# Substitutions in a nanobody directed at a Vibrio nuclear transport factor 2 family protein

The surface covered by the nanobody spanned strands, helices and a loop of the target, a nuclear transport factor 2 family protein from Vibrio. It included an aromatic patch, an arginine in the loop and a stretch of strand near the C terminus.

Target sequence: MEISKSTVVARAISDATPSSTESFDVEVIKSIDASWERALNEGARSVVENLLHHDFVWVHNQAEMIQHSKSDFLEFFDTAFLSSVQRSASTRTGTRNQRHVKVLTHSETAVVYGFTDVKRAGGNVTELDTRPLLVFHFMRTYVKSPNGYLLLANHTMLLSESK

Starting nanobody (VHH) sequence: EVQLVESGGGLVQPGGSLRLSCAASGYTVSNAYNGWYRQAPGKGREFVAAISSLGRTDYADSVKGRFTISRDNSKNTVYLQMNSLRAEDTAVYYCAADPLDLGVVAYWGQGTQVTVSS

Here is the predicted structure of the unmutated complex.
């Protein structure tokens, strides 16, 4: 029944030489994943809508929440990003900066993982920025479609909060 | 569905105290970001206090030492204890939540009026 041995997979991986096509795909996936972080930070609904797989799921460590489906997430997204408090010219915008981003590819699947450093929107732009830094792990799964890669699953874990 | 329902507002004399409550449903307050904001007539909504997903508290300078945010996990409720109230604390107070730590407030309550007047 099961034909494959891990030896075959291991040898294929160790012998593989990255092609320019593979390097291009990795850089494209990293760029797409960065655009996800930016869209969350800026409330860019059209980017999120075009990126999400219709079966999208986000598993959160905190609040005991799992968000199911693209449509439910988009409704939540609209609610979360309509507040004028977060987008006032006198209020500092949130920031999301990735670190140590890695990509695994296999067939029509890509997995992106790493860390995201987050500061919440808030605080007066004329004052010293003392907002705490939130550090997350993330692992995101993308699948190929005719129109490029779609984000299928997001798993995030809040690790720490510091100043 | 996430809902936040505030209570405990009212009329109080300067120097008095009030405790606001925010009953939350649809998420667990014990490991979520919860806060309080306020809006005085003719002004924008401003930050008052927060308790983070990891349990750290933060306060606006104008209320530090007078206000205390807390939560009761068994009741899924967030509180704002307001002591030594002043006329400038007069505002509508809103419960706020960012339960997924997106970096923005995702949910707001409908607000409760606090009036500090002699």
């Amino acid at each position: 029944m099961e034909i494959s041995k891990s030896t075959v997979v291991a040898r294929a991986i160790s012998d593989a030489t990255p092609s320019s096509t593979e390097s291009f795909d990795v850089e494209v996936i990293k760029s797409i994943d960065a655009s996800w972080e930016r869209a969350l930070n800026e409330g860019a609904r059209s980017v999120v809508e075009n990126l999400l797989h219709h079966d999208f799921v986000w598993v959160h460590n905190q609040a005991e929440m799992i968000q199911h489906s693209k449509s439910d997430f988009l409704e939540f997204f609209d609610t979360a990003f309509l507040s004028s408090v977060q987008r006032s010219a006198s209020t500092r915008t949130g920031t999301r900066n990735q670190r140590h981003v890695k990509v695994l590819t296999h067939s029509e699947t890509a997995v992106v993982y790493g860390f995201t450093d987050v500061k919440r929107a808030g605080g007066n732009v004329t004052e010293l920025d003392t907002r705490p830094l939130l550090v997350f792990h993330f692992m995101r799964t993308y699948v190929k479609s005719p129109n490029g890669y779609l984000l299928l699953a997001n798993h995030t874990m809040l690790l720490s909060e510091s100043k | 569905e996430v809902q936040l329902v505030e209570s405990g507002g009212g009329l109080v004399q300067p120097g008095g105290s009030l405790r606001l409550s925010c009953a939350a449903s649809g998420y667990t307050v014990s490991n979520a970001y919860n806060g309080w904001y306020r809006q005085a007539p003719g002004k924008g909504r401003e930050f008052v206090a927060a308790i983070s997903s990891l349990g750290r508290t933060d306060y606006a300078d104008s209320v530090k030492g007078r206000f205390t945010i807390s939560r009761d996990n068994s009741k899924n409720t967030v509180y704002l204890q307001m002591n030594s109230l002043r006329a400038e604390d007069t505002a509508v107070y809103y419960c706020a939540a960012d339960p997924l730590d997106l970096g923005v407030v995702a949910y707001w309550g409908q607000g409760t009026q606090v009036t500090v007047s002699s």

All structures and outcomes described here were computed, and none had experimental support. Numbering is sequential along each chain and follows no antibody scheme.

In the starting model, the binder's CDR3 lay against target W58, H60, F76 and F81 and reached target R120 and A121. CDR1 met target Q62 to E64, and CDR2 met target L158, S160 and E161. Each variant carried a single substitution in the incumbent, the best design at that point, and was compared with it.

## D101N

Binder D101, in CDR3, formed a salt bridge with target R120, hydrogen-bonded to target Q62 and lay against target L134 and F136. With D101N included, the binder was predicted to outbind the starting design, and the variant became the incumbent.

N101 hydrogen-bonded to target R120 and gave up the other contacts. Binder W108 reached target V85, while binder N31 lost its hydrogen bonds to the backbone of target A63. A neutral amide may be easier than a carboxylate to bury near hydrophobic residues, particularly as binder D98 already supplied a countercharge for target R120.

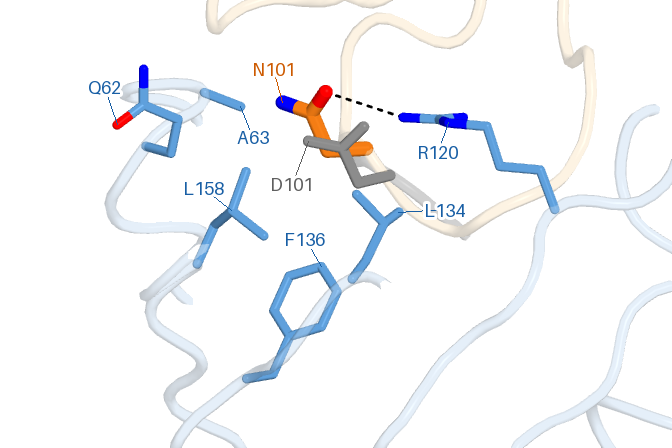
D101N with target Q62, R120, L134 and F136, showing the old side chain in gray, the new one in orange and target residues in blue. Each close-up shows one of several predicted models, with close polar atoms joined by dashes; the text counts only contacts that most of the models share.

## G103I

Binder G103, in CDR3, made a backbone-to-backbone hydrogen bond with target A121. When G103I was introduced, the incumbent remained the better predicted binder and was kept.

I103 contacted target R92, G94, V118, L133 and L134, but the pose shifted and the backbone bond disappeared. Target R120 also lost its salt bridge to binder D98 and its hydrogen bond to binder N101. Glycine probably allowed a close approach to the target loop that added hydrophobic contact could not replace.

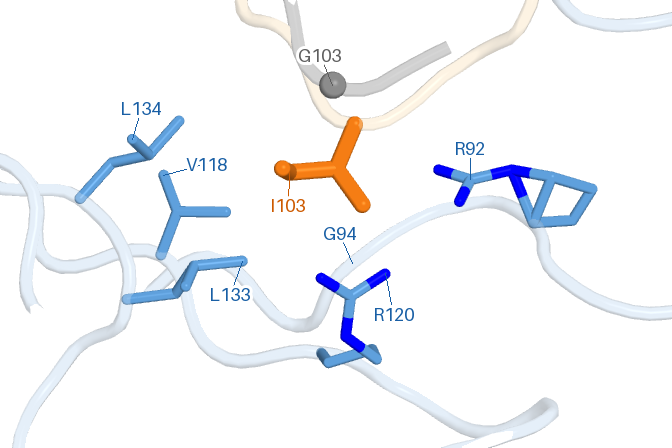
G103I with target R92, G94, V118, R120, L133 and L134.

## Y33R

Binder Y33, in CDR1, rested against target R120. With Y33R, predicted binding deteriorated relative to the incumbent, and the substitution was dropped.

R33 only grazed target T93. In the altered pose, target R120 formed a salt bridge with binder D58 instead of binder D98. Exchanging an aromatic ring for a positive charge beside the target arginine likely removed a useful packing surface and introduced repulsion.

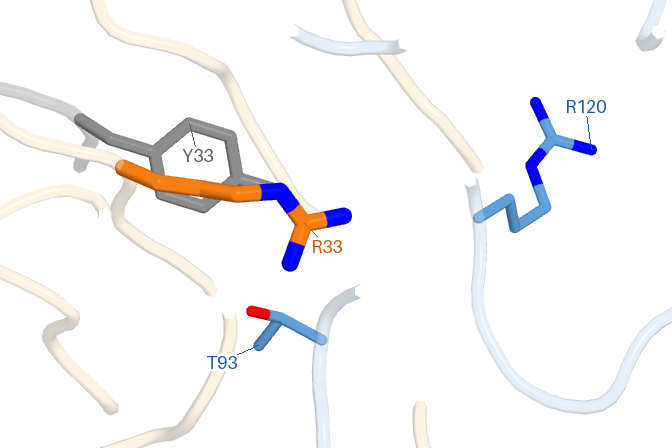
Y33R with target T93 and R120.

## L54K

Binder L54, in CDR2, contacted target S160 and E161 in the incumbent. The L54K variant was expected to bind the target about as well as the incumbent did, and it was not carried forward.

K54 made only marginal contact with target E161, with no salt bridge. The binder moved, losing the hydrogen bond from its S52 to target E161 and gaining one from its L100 backbone to target Q62. These changes may have offset one another, and the leucine itself appeared to contribute little.

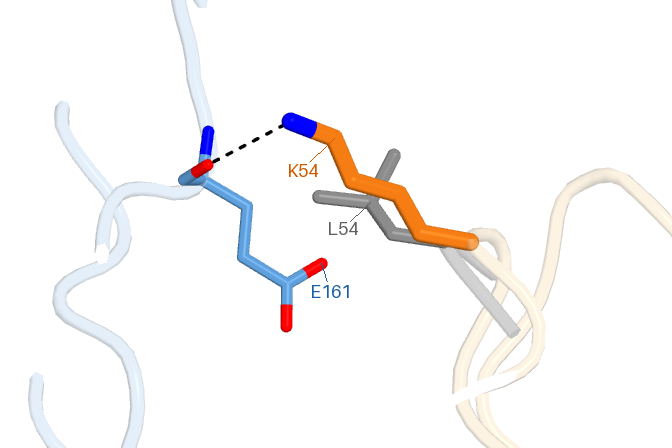
L54K with target E161, the old binder superimposed on the new pose.

## L102F

Binder L102, in CDR3, sat among target W58, H60, F76 and F81, with its backbone hydrogen-bonded to target R96. Provided it carried L102F, the binder was predicted to outbind the incumbent, and this variant took its place.

F102 kept the backbone bond and the contacts with target W58, F76 and F81, left H60, and extended to L40 and F73. Binder framework residue Y37 also gained a hydrogen bond to the backbone of target G123. The larger ring probably filled the aromatic pocket more completely than leucine had.

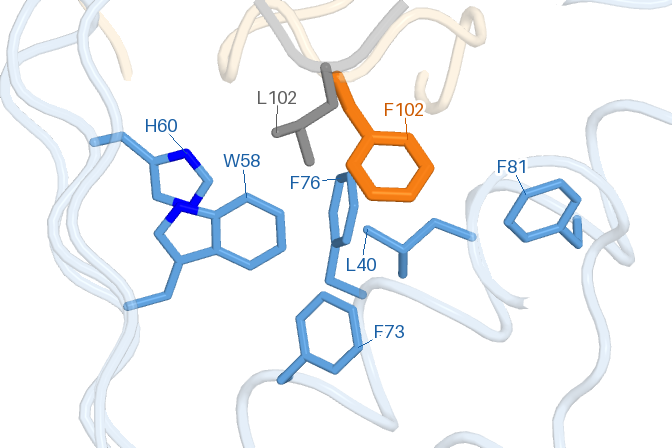
L102F with target L40, W58, H60, F73, F76 and F81.

## N31E

In the new incumbent, binder N31 in CDR1 touched target A63 and E64 and hydrogen-bonded to the A63 backbone. Once N31E was made, the incumbent was the better binder in the models, so asparagine stayed.

E31 placed its carboxylate close to that of target E64, and the hydrogen bond to A63 was lost, as was one between binder N101 and target Q62. Repulsion between the acidic side chains was the likeliest cause of the decline.

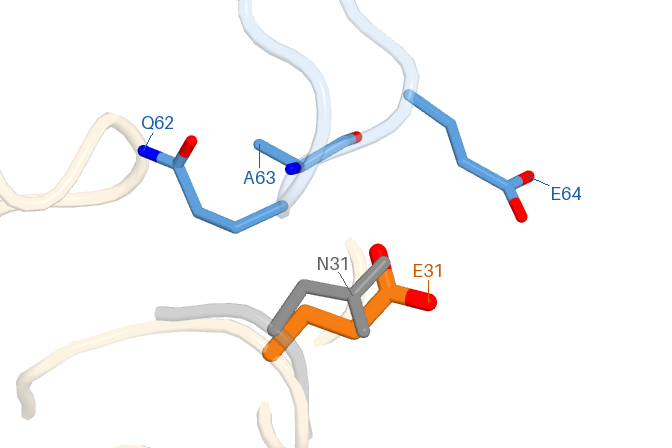
N31E with target Q62, A63 and E64.

## N101V

Binder N101 at this stage hydrogen-bonded to target Q62 and R120 and lay against target F136. Computed binding weakened with N101V, and the incumbent was retained.

V101 touched target Q62, but its side chain could form no hydrogen bonds. The bond from binder Y37 to target G123 also disappeared. Together with D101N, this suggested that removing the charge was not sufficient, and that the position suited a side chain that was both neutral and polar.

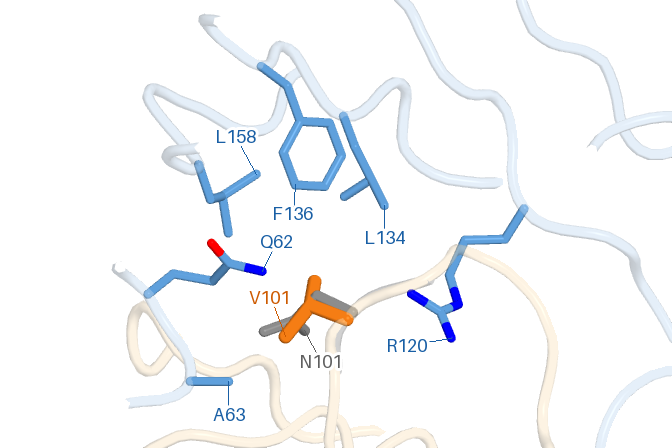
N101V with target Q62, R120, L134 and F136.

## L100D

Binder L100, in CDR3, was nestled against target H60, M65 and F76. The L100D variant was predicted to bind less avidly than the incumbent and was set aside.

In a shifted pose, D100 hydrogen-bonded to the backbone of target N61 and Q62 and to the Q62 side chain. It still touched target M65 but no longer H60 or F76, and binder N31 lost its packing with target A63 and E64. The new polar bonds apparently did not repay the loss of hydrophobic contact.

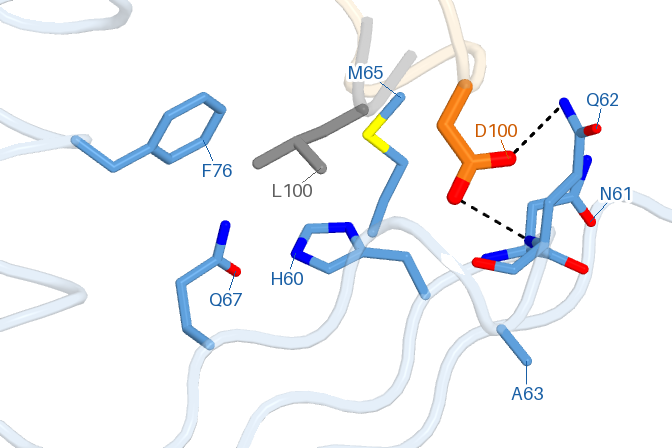
L100D with target H60, N61, Q62, M65 and F76.

## G103D

Binder G103 still held target A121 through a hydrogen bond between their backbones. With G103D included, the binder was predicted to underperform the incumbent by a wide margin, and glycine was kept.

The variant could not be placed reliably on the target, so no contacts were available to explain the result. Since isoleucine had also been unfavorable, the position may require the small size or backbone flexibility of glycine.

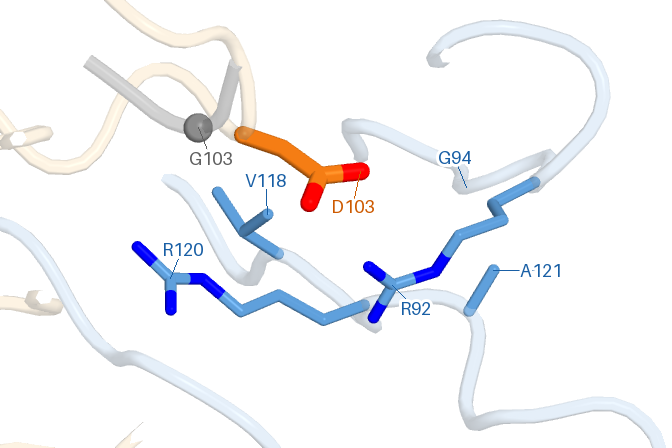
G103D with target R92, G94, V118, R120 and A121.

## L100A

The side chain of binder L100 spanned target H60, M65 and F76. When L100A shortened it, the incumbent was by far the better predicted binder and remained in place.

A100 retained contact only with target H60. Nearby, binder F102 gained target H60 but lost L40, hinting that it sat differently in its pocket. Both replacements of L100 had lost target F76, consistent with a need for nonpolar bulk here. Alanine may have cost more than aspartate because it offered no side-chain hydrogen bonds in return.

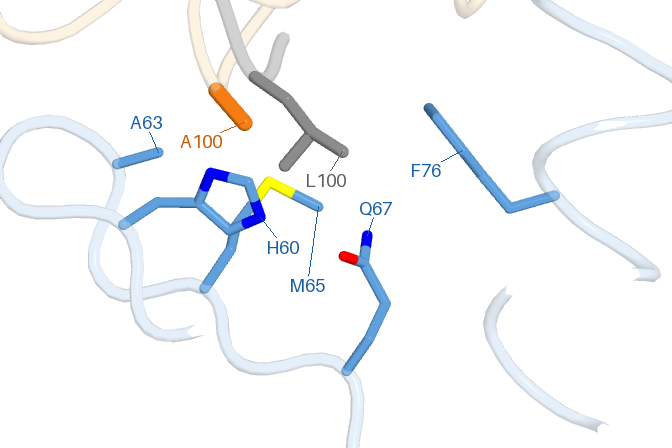
L100A with target H60, M65 and F76.

## D98E

Binder D98, in CDR3, lay against target R120 and formed a salt bridge with it. Modelled binding deteriorated sharply with D98E, which was not adopted.

No dependable model of the complex emerged, leaving the new contacts unknown. Because glutamate preserves the charge and adds only a methylene group, the result suggested that the salt bridge or the shape of CDR3 depended on the shorter reach of aspartate.

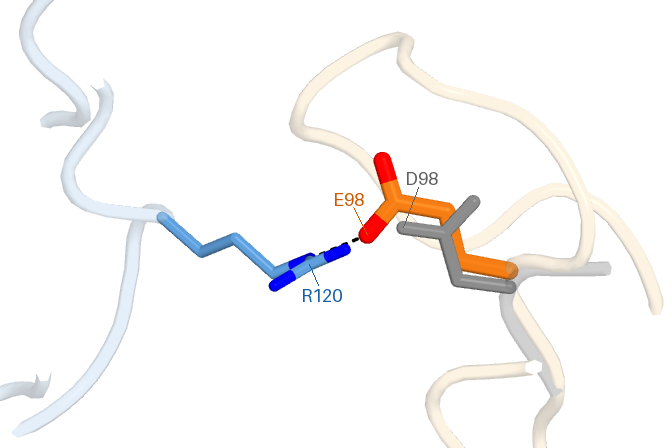
D98E with target R120.

## L54I

Binder L54 continued to rest on target S160 and E161. The L54I variant was expected to bind much as the incumbent did, and leucine was retained.

I54 touched only target E161. Binder R56 lost its contact with that residue, whereas binder A106 and W108 gained contacts with target Q86. As with lysine, reduced contact at position 54 carried no evident penalty, which again suggested a modest role for the leucine.

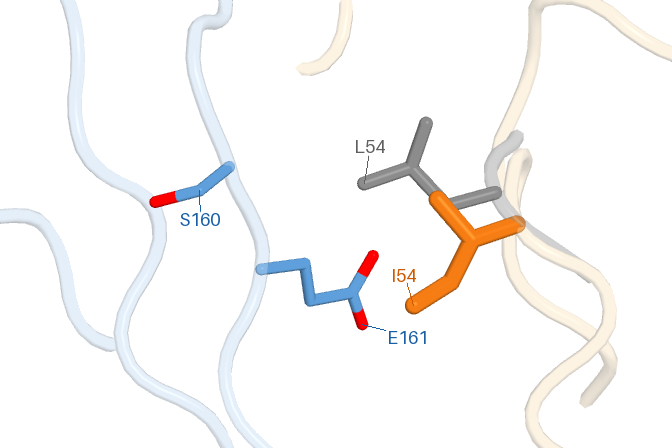
L54I with target S160 and E161.

## N31L

Binder N31 contacted target A63 and E64, with a hydrogen bond to the backbone of the former. With N31L in place, the binder was predicted to track the incumbent closely, and the substitution was not kept.

L31 touched the same target residues without the hydrogen bond, while binder R45 and W108 exchanged target R87 for V85. The hydrogen bond therefore seemed dispensable, supporting the inference that N31E had suffered mainly from its charge.

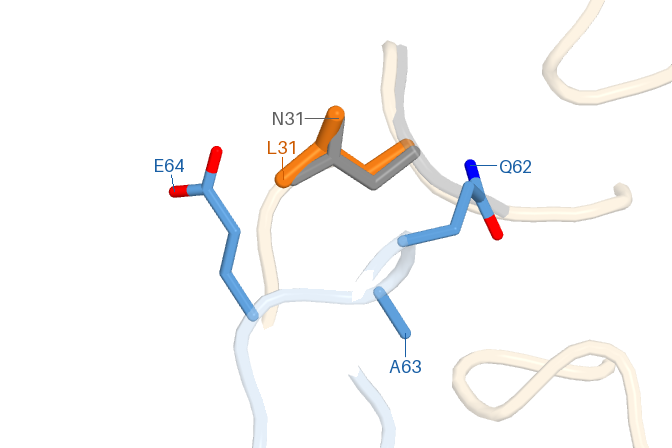
N31L with target Q62, A63 and E64.

## L54F

The contacts of binder L54 were confined to S160 and E161 on the target's C-terminal strand. When L54F was introduced, the incumbent was outperformed in predicted binding, and the variant replaced it.

F54 lay along target L158, L159, S160 and E161. Elsewhere, binder N101 lost its hydrogen bond to target Q62, and binder N31 its contact with target E64. The broad, flat ring covered more of the strand than leucine, isoleucine or lysine had, which probably accounted for the gain.

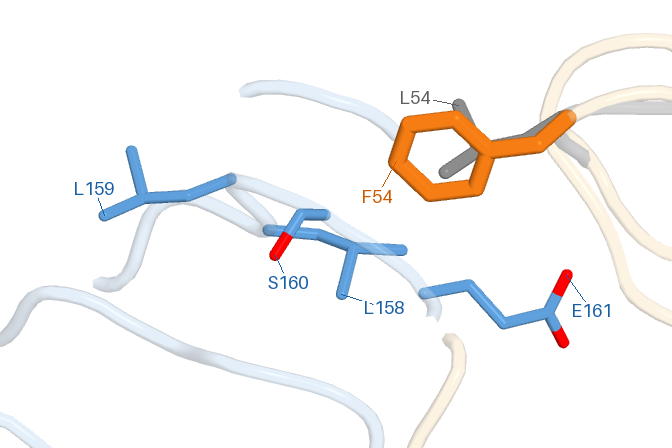
L54F with target L158, L159, S160 and E161.

## Y27T

Binder Y27, in CDR1, only brushed target M65. Predicted binding declined with Y27T, and the incumbent stood.

T27 made no persistent contact with the target, and binder N31 lost its contact with target A63. These small changes did not clearly explain the outcome. The tyrosine may have helped to hold CDR1 in shape.

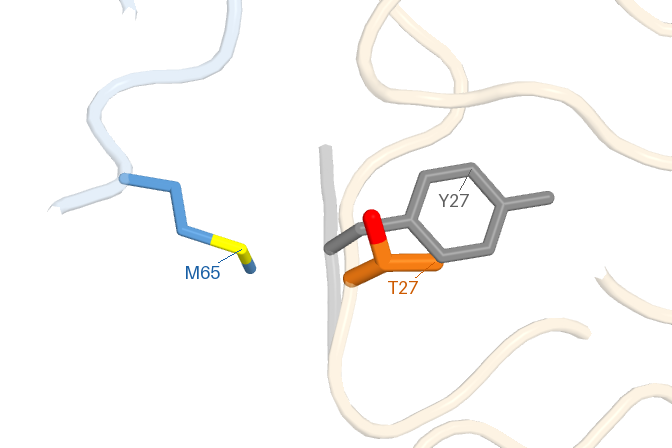
Y27T with target M65.

## D101N/L102F/L54F

The best design overall combined D101N/L102F/L54F. Its interface was modelled with confidence, and it was predicted to bind far better than the starting nanobody.

Final sequence: EVQLVESGGGLVQPGGSLRLSCAASGYTVSNAYNGWYRQAPGKGREFVAAISSFGRTDYADSVKGRFTISRDNSKNTVYLQMNSLRAEDTAVYYCAADPLNFGVVAYWGQGTQVTVSS

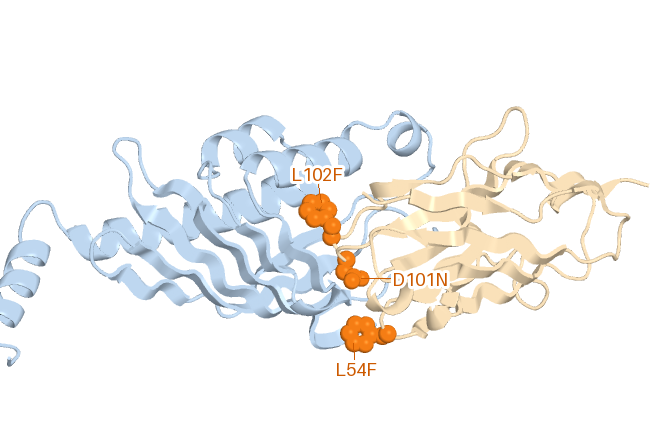
The whole final complex, with the target in pale blue, the binder in pale orange and the side chains changed by D101N/L102F/L54F as orange spheres.

The predictions favored an interface carried by CDR3 and supported by CDR2. Phenylalanine was preferred at binder position 102, in the pocket formed by target L40, W58, F73, F76 and F81, and at binder position 54, along target L158 to E161. Binder position 100 did best with the nonpolar bulk of leucine against target H60, M65 and F76. A neutral amide was favored at binder position 101, although its hydrogen bonds varied between models and it touched only target L158 in the final one.

At the target's R120–A121 loop, the models favored keeping binder D98 for its salt bridge, Y33 for its ring and G103 for its backbone approach. Binder position 31 accepted asparagine or leucine, and Y27 was worth retaining despite its slight contact. On the binder, the predictions argued against isoleucine or aspartate at 103, a longer acid at 98, a small or acidic residue at 100, valine at 101, and like charges at 33 beside target R120 or at 31 beside target E64.